User: Which surface of the bacterial protein YybR, a putative HTH-type transcriptional regulator, does this 93-residue minibinder cover?

Target: MPTHQASIKKSGEKLVDKIKRGDVLEKECPSREILRNVTSKWGVLTLLALYGGDSARFSVLRRRVSGISEKMLSQTLQALEADGFIKRTAYQVTPLHVEYSLTIMGEEVAARILELAGWIEVNVPDILEHRQAYQAQNETV

Starting binder: SDDEEEEEIMAAAEEYAAKAKAVENGEADDDMSPEDKMAIIQDQVLDALEKLLALGKKKAIVRVYKLYKNAGLEKLTEVAKSFMEEHGISEDQ

In silico complex, binder last:
């Protein structure tokens, strides 16, 4: 953002300052829908299933993302493709097929999502302990 | 058993034929283009053929090919034919 933000900075704001003031919290902020797409349950899992790997066919992705329906995977892929995170490649070879891969921007966002997932994995024991204590406190009487 | 799994895959292959006909008749609904829907069906057919090959069911692969050929489903027939050629499977098996 800062490297090509010189003309945008003419408006007097950095993206970081907008986030701190809650611009992403505004109901009509365009970044909300983008954020939703990459942080949704299926969006997160689809991005991670493609991260660091080769392209994949639809059925391969569906098996990697346990529990996703055909319709939900298709919708997730379309949303992520529309935002420029996934590239759909139609191979005109035998056999004819379509594969999905991350774009450069998709790799970048998936790496950030992986950091969040990794933090959660490290903290699962403490989080579950807190959850159990909270539930026990609310079950008195 | 392998025979029960083969039966499930053959039933799925018939279901894919019905899906492909719906796409060709303009009956594919809603959120996806016909091209994207057909590509998903082709991928499902390829997956089914790979499973049949893993089971050693080459005759079933030929039956899938003939199913699509006899139904006039050119795009699915091409997938099955290419798969048979890649794996040395002839129509006479």
């Amino acid at each position: 953002m800062p490297t090509h933000q010189a003309s945008i900075k003419k408006s007097g704001e950095k993206l970081v300052d907008k986030i701190k003031r809650g611009d992403v919290l505004e109901k009509e902020c365009p970044s909300r829908e983008i954020l939703r797409n990459v942080t949704s349950k299926w969006g997160v899992l689809t991005l991670l299933a493609l991260y660091g790997g080769d392209s994949a066919r639809f059925s391969v992705l569906r098996r990697r993302v346990s529990g996703i329906s055909e319709k939900m995977l298709s919708q997730t892929l379309q949303a992520l493709e529309a935002d420029g995170f996934i590239k759909r490649t139609a191979y005109q070879v035998t056999p004819l097929h379509v594969e999905y891969s991350l774009t450069i921007m998709g790799e970048e966002v998936a790496a950030r999502i992986l950091e969040l997932a990794g933090w959660i994995e490290v903290n699962v024991p403490d989080i579950l302990e807190h959850r159990q204590a909270y539930q026990a406190q609310n079950e008195t009487v | 058993s392998d025979d029960e799994e083969e039966e499930e895959i053959m039933a799925a292959a018939e279901e894919y034929a019905a899906k492909a006909k719906a796409v060709e008749n303009g009956e594919a609904d809603d959120d996806m283009s016909p091209e994207d829907k057909m590509a998903i069906i082709q991928d499902q057919v390829l997956d089914a053929l790979e499973k049949l090959l893993a089971l050693g069911k080459k005759k079933a692969i030929v039956r899938v090919y003939k199913l699509y050929k006899n139904a006039g489903l050119e795009k699915l027939t091409e997938v099955a034919k290419s798969f048979m050629e890649e794996h040395g499977i002839s129509e006479d098996q």

Model: It covers a charged, polar patch around the target's Arg57, Ser59, Arg63 and Glu70, which also includes aromatic Phe58, and the loop carrying Thr94 and Pro95. The binder's second helix makes most of the contacts, and its fourth reaches the loop. Every structure and binding outcome here is computed rather than measured.

User: The binder's Lys37, Leu49 and Lys51 make no lasting target contact. Would you expect K37Q, L49P and K51F together to destabilise the complex?

Model: Yes, it is predicted to be greatly destabilised, with no reliable binding pose. Proline may disrupt the second helix, though its effect is not isolated.

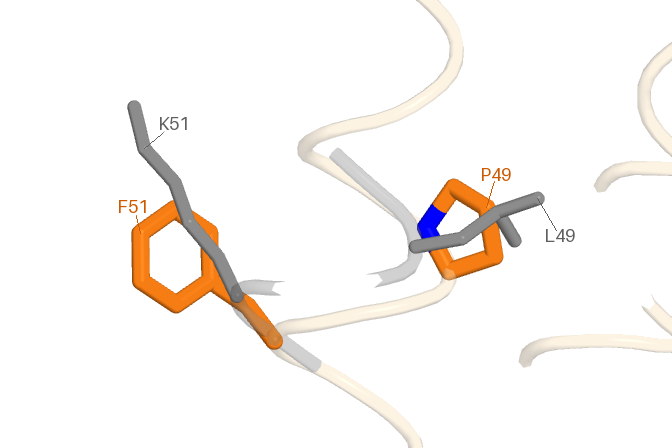
K51F and L49P, with old side chains gray and new ones orange; target residues, blue in other close-ups, are too distant to appear. These views use one predicted model apiece and draw its polar contacts as dashes; the description keeps to bonds found in a majority of the models.

User: Binder Lys19 pairs with target Glu70, Asp43 pairs with target Arg57 and hydrogen-bonds to Ser59, and Leu46 rests against target Arg57 and Pro95. True or false: K19R, D43S and L46N change predicted binding very little.

Model: False; modelled binding deteriorates sharply, and the pose is uncertain. Losing a salt bridge while making a hydrophobic contact polar may be too costly.

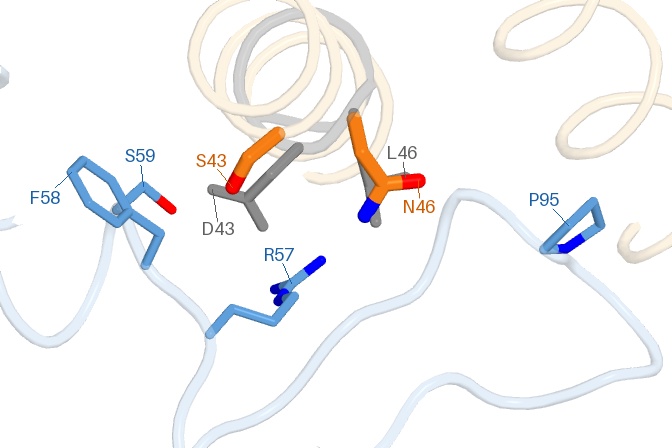
D43S and L46N beside target Arg57, Phe58, Ser59 and Pro95.

User: Is predicted binding preserved, improved or reduced when D43Y alone replaces that aspartate?

Model: Reduced, with no dependable pose predicted. Tyrosine removes the charge and is probably too bulky beside target Arg57 and Ser59.

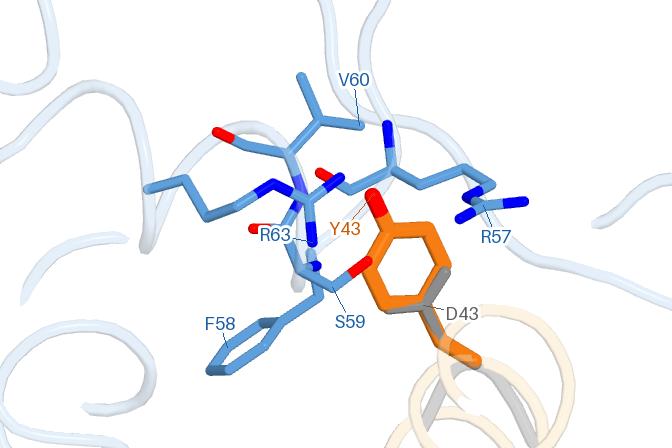
D43Y laid onto the earlier pose, near target Arg57, Ser59 and Arg63.

User: Binder Ala39 grazes target Arg88 and Val98, and Gln42 grazes target Leu96. Would A39F and Q42M, with D43S at the Arg57 contact, destabilise the complex?

Model: Yes, destabilisation is predicted, and the binder's placement is unclear. Phenylalanine may crowd the target's strands, but any of these substitutions could contribute.

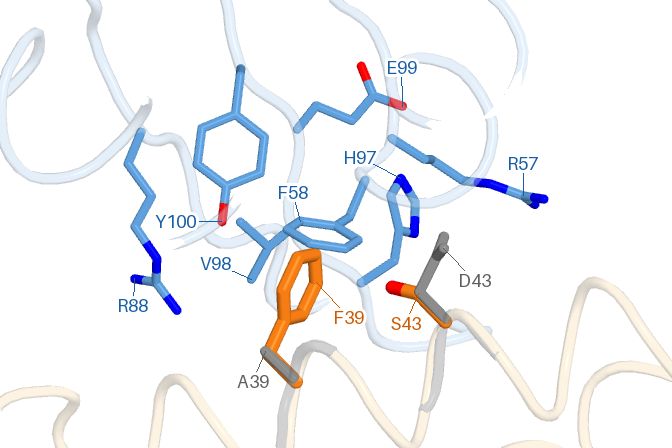
D43S and A39F laid onto the earlier pose, near target Arg57, Arg88 and Val98.

User: K37Q, A39K and L46V alter the binder's noncontacting lysine, that alanine and the leucine against target Arg57 and Pro95. True or false: predicted binding hardly changes.

Model: False; it is predicted to fall steeply, leaving no trustworthy pose. Valine may fall short of leucine's partners, and the new lysine may repel target Arg88.

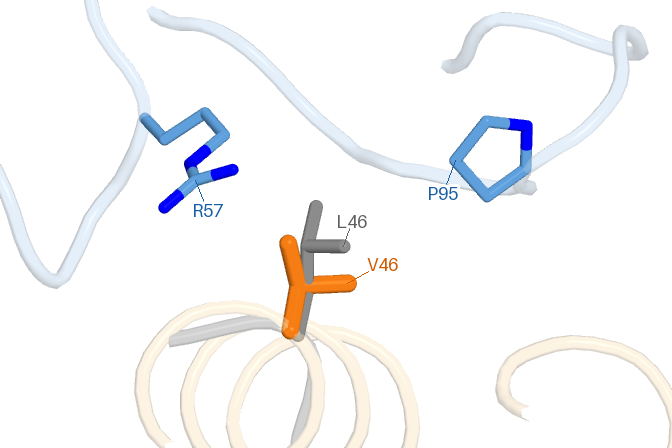
L46V laid onto the earlier pose, with target Arg57 and Pro95.

User: Binder Asp30 brushes target Lys71, and Ile40 lies against target Phe58 and Glu70. How does predicted binding fare with D30E and I40F, plus D43E at the Arg57 contact?

Model: It is greatly reduced in the prediction, with no settled pose. Glutamate keeps the charge, so extra size at positions 40 and 43 is a plausible cause.

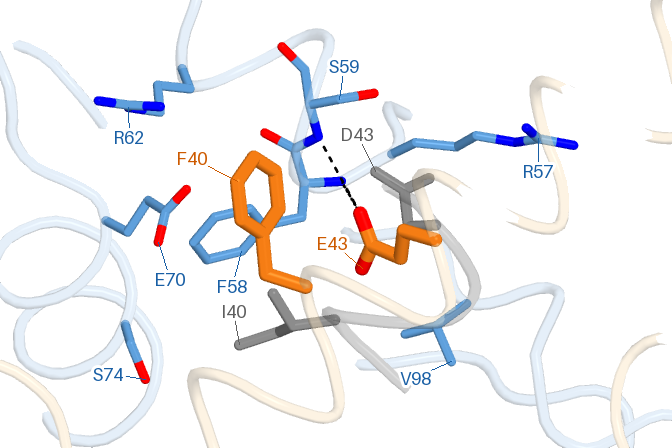
D43E and I40F near target Arg57, Phe58, Ser59 and Glu70.

User: Ser82, on the binder's fourth helix, touches target Thr94. Would you expect S82D to destabilise the complex?

Model: Yes, the complex is likely destabilised, and no reliable pose emerges. A carboxylate may lose water against this loop without gaining a positive partner.

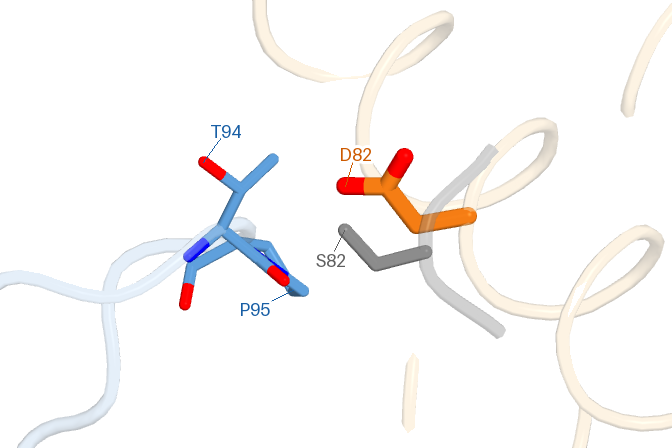
S82D beside target Thr94 and Pro95.

User: True or false: S82E, at the same contact, changes predicted binding very little.

Model: False; computed binding deteriorates, again without a clear pose. Extra reach does not help, suggesting that negative charge suits this spot poorly.

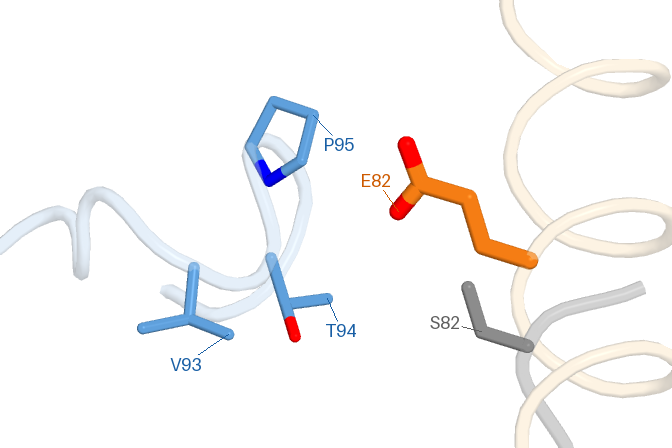
S82E beside target Val93, Thr94 and Pro95.

User: Binder Asp31 and Glu35 skim target Gln78 and Arg88 respectively, while Gln44 hydrogen-bonds to target Glu70. Is predicted binding preserved, improved or reduced following D31E, E35L and Q44G?

Model: It is predicted to be preserved. Binder Glu31 pairs with target Lys71 and hydrogen-bonds to Gln75, and Val79 meets target Pro95. Binder Leu35 and Gly44 have no lasting partners, and Met32 leaves target Ser74. Gains and losses may cancel, and the starting design remains the running best.

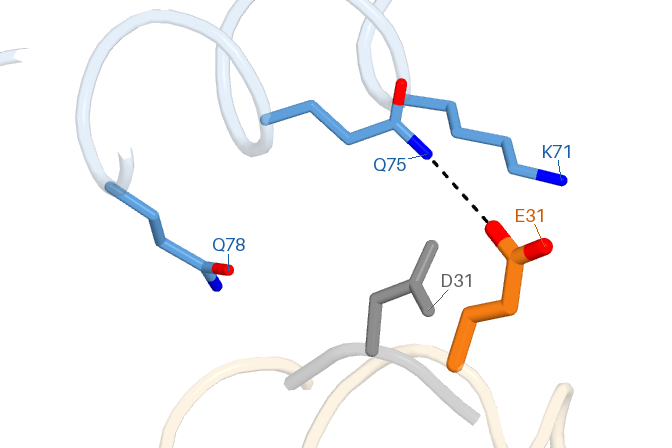
D31E with target Lys71, Gln75 and Gln78.

User: Binder Asp43 engages target Arg57 and Ser59, Gln44 engages target Glu70, and Glu86 just reaches target Pro95. Would D43S, Q44Y and E86A destabilise the complex?

Model: No, it is predicted to be greatly stabilised, and this variant becomes the running best. Binder Ser43 nestles against target Arg57 and Phe58, hydrogen-bonding along the Arg57 to Ser59 stretch, backbone included. Tyr44 covers target Phe58 and Ser59 and hydrogen-bonds to Arg62, while Ala86 meets target Thr94. Binder Asp47 and Ser82 gain hydrogen bonds to target Ser59 and the Leu96 backbone respectively, though Lys19 loses its salt bridge.

A small serine beside a broad ring may allow a closer fit. D43S also appears in unfavorable variants, so the credit belongs to the combination.

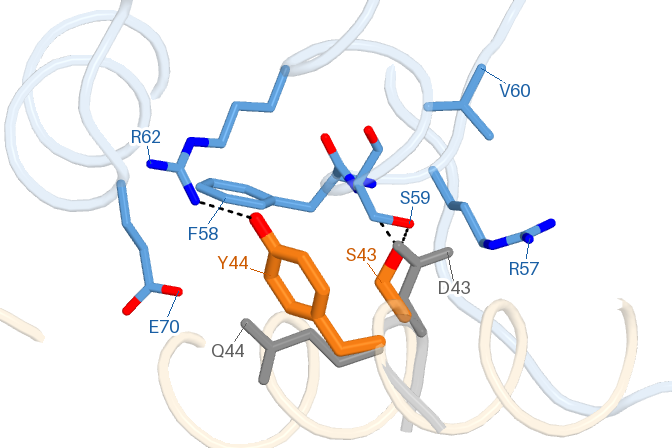
D43S and Q44Y with target Arg57, Phe58, Ser59 and Arg62.

User: Binder Ala86 now touches target Thr94. True or false: compared with the running best, A86Y changes predicted binding very little.

Model: True. Tyr86 contacts target Thr94 and Pro95, and binder Asp36 gains a hydrogen bond to target Gln78. The contacts do not explain the lack of predicted benefit. Alanine stays.

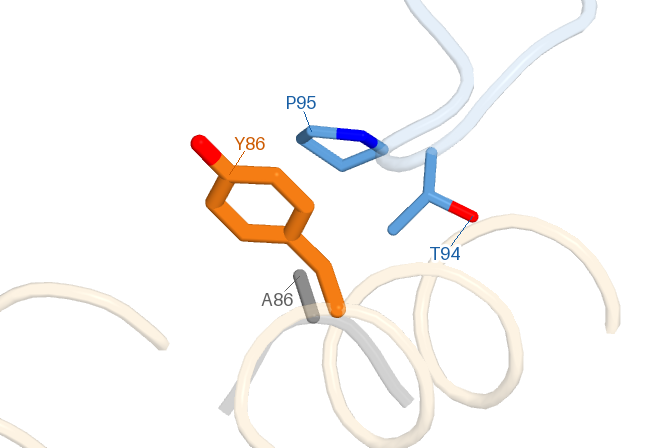
A86Y beside target Thr94 and Pro95.

User: Binder Val79 lightly touches target Leu96. Is predicted binding preserved, improved or reduced following V79F?

Model: Predicted binding improves, and V79F joins the running best. The ring lies against target Pro95 and His97, probably filling space that valine cannot and outweighing binder Ser82's lost hydrogen bond to Leu96.

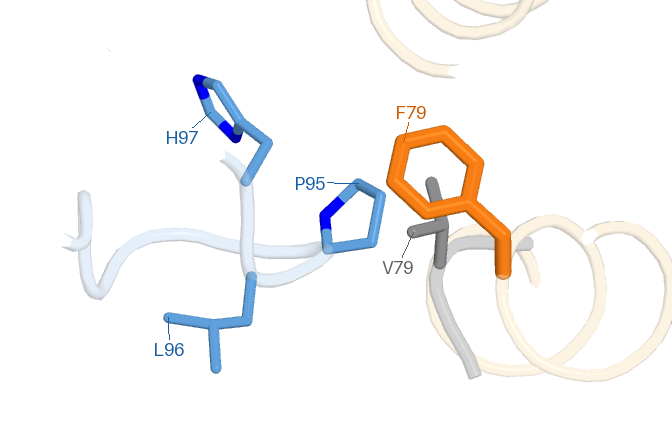
V79F with target Pro95, Leu96 and His97.

User: Binder Ser43 bonds to the target backbone, Asp47 to target Arg57, Ser59 and Arg63, and Phe83 rests on target Pro95. Would S43N, D47I and F83L destabilise the complex?

Model: Yes, severely, according to the prediction, which gives no reliable pose. Isoleucine cannot make aspartate's salt bridges, and asparagine may not fit serine's space, though neither effect is isolated.

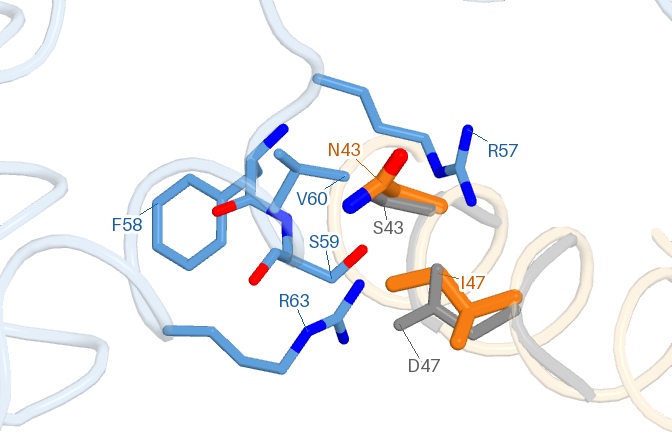
S43N and D47I laid onto the earlier pose, near target Arg57, Ser59 and Arg63.

User: Binder Ala39 contacts target Val98, Leu46 contacts target Arg57, Pro95 and His97, and Phe83 shares Pro95. True or false: A39S, L46I and F83Y leave predicted binding much the same.

Model: False; modelled binding deteriorates. Ser39 only grazes Val98, Ile46 keeps just Arg57, and Tyr83 loses steady contact. Binder Met32, Phe79 and Ser82 also lose packing, although Asp31 pairs with target Lys71. Even conservative substitutions appear able to loosen the fit around the loop.

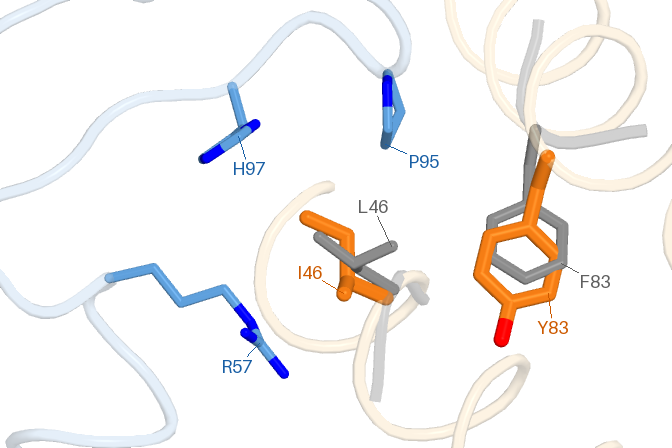
L46I and F83Y with target Arg57, Pro95 and His97.

User: Binder Ser43 bonds to target Phe58 and Ser59, Tyr68 has no steady target partner, and Phe79 covers target Pro95 and His97. Do S43D, Y68F and F79V preserve, improve or reduce predicted binding?

Model: A large reduction is predicted. Asp43 regains its salt bridge to target Arg57 but lacks serine's Phe58 contacts, and Val79 loses touch with the target. Binder Asp36 also parts from target Arg88, and Asp47 loses its bond to Ser59. Close fit may matter more than the restored charge pair.

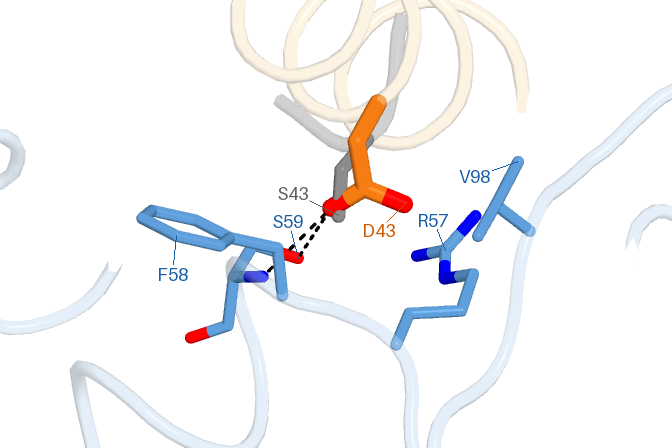
S43D with target Arg57, Phe58, Ser59 and Val98.

User: Binder Ile40 and Ser43 sit against target Phe58, and Asp47 pairs with target Arg57 and Arg63. Would you expect I40V, S43Q and D47E to destabilise the complex?

Model: Yes, strong destabilisation is predicted, with no convincing pose. Longer side chains at 43 and 47 may push the helix away, while valine offers less packing surface.

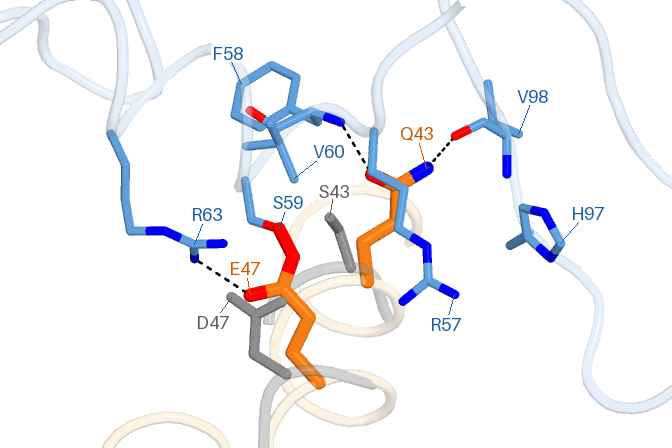
S43Q and D47E near target Arg57, Phe58, Ser59 and Arg63.

User: Binder Ala18 has no steady target contact, Lys19 now only brushes target Glu70, and Ala39 touches target Val98. True or false: A18K, K19R and A39V change predicted binding very little.

Model: False; predicted binding improves, and all three are kept. Arg19 forms a salt bridge with Glu70, Val39 sits against Val98, and Lys18 finds no steady partner. The charge pair and a slightly larger hydrophobic side chain may both help, but their shares are unknown.

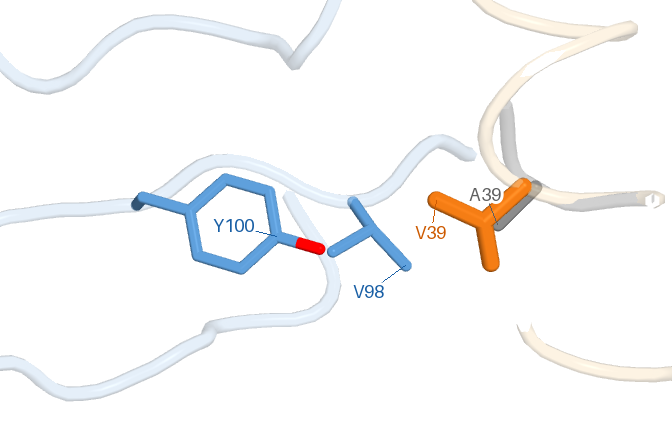
A39V beside target Val98 and Tyr100.

User: Which design is best overall?

Model: The one carrying A18K, K19R, A39V, D43S, Q44Y, V79F and E86A. It has a confidently modelled interface and is predicted to bind far better than the start.

Final binder: SDDEEEEEIMAAAEEYAKRAKAVENGEADDDMSPEDKMVIIQSYVLDALEKLLALGKKKAIVRVYKLYKNAGLEKLTEFAKSFMEAHGISEDQ

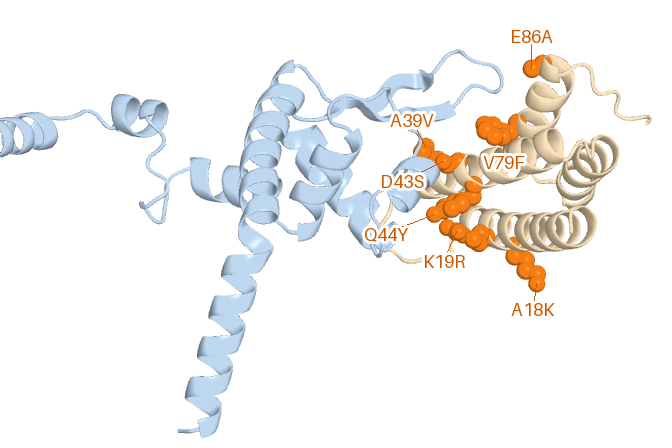
The whole final complex, with the target pale blue, the binder pale orange and side chains that differ from the start as orange spheres.

User: What does this target want from a binder?

Model: The predictions favor a second helix fitted closely to target Arg57, Phe58 and Ser59, with a small hydrogen-bonding serine at binder position 43, tyrosine at 44, and aliphatic Val39, Ile40 and Leu46. Around these, binder Asp36, Asp47 and Glu50 pair with target arginines, and Arg19 with target Glu70. On the fourth helix, they favor aromatic Phe79 and Phe83 against target Pro95, uncharged Ser82, and either alanine or tyrosine at 86.

The clearest things to avoid, each predicted from a single substitution, are tyrosine at 43 and acidic residues at 82. Combined variants also argue, less directly, against other replacements for Ser43, replacing Leu46 or Asp47, large side chains at 39 or 40, and proline within the second helix.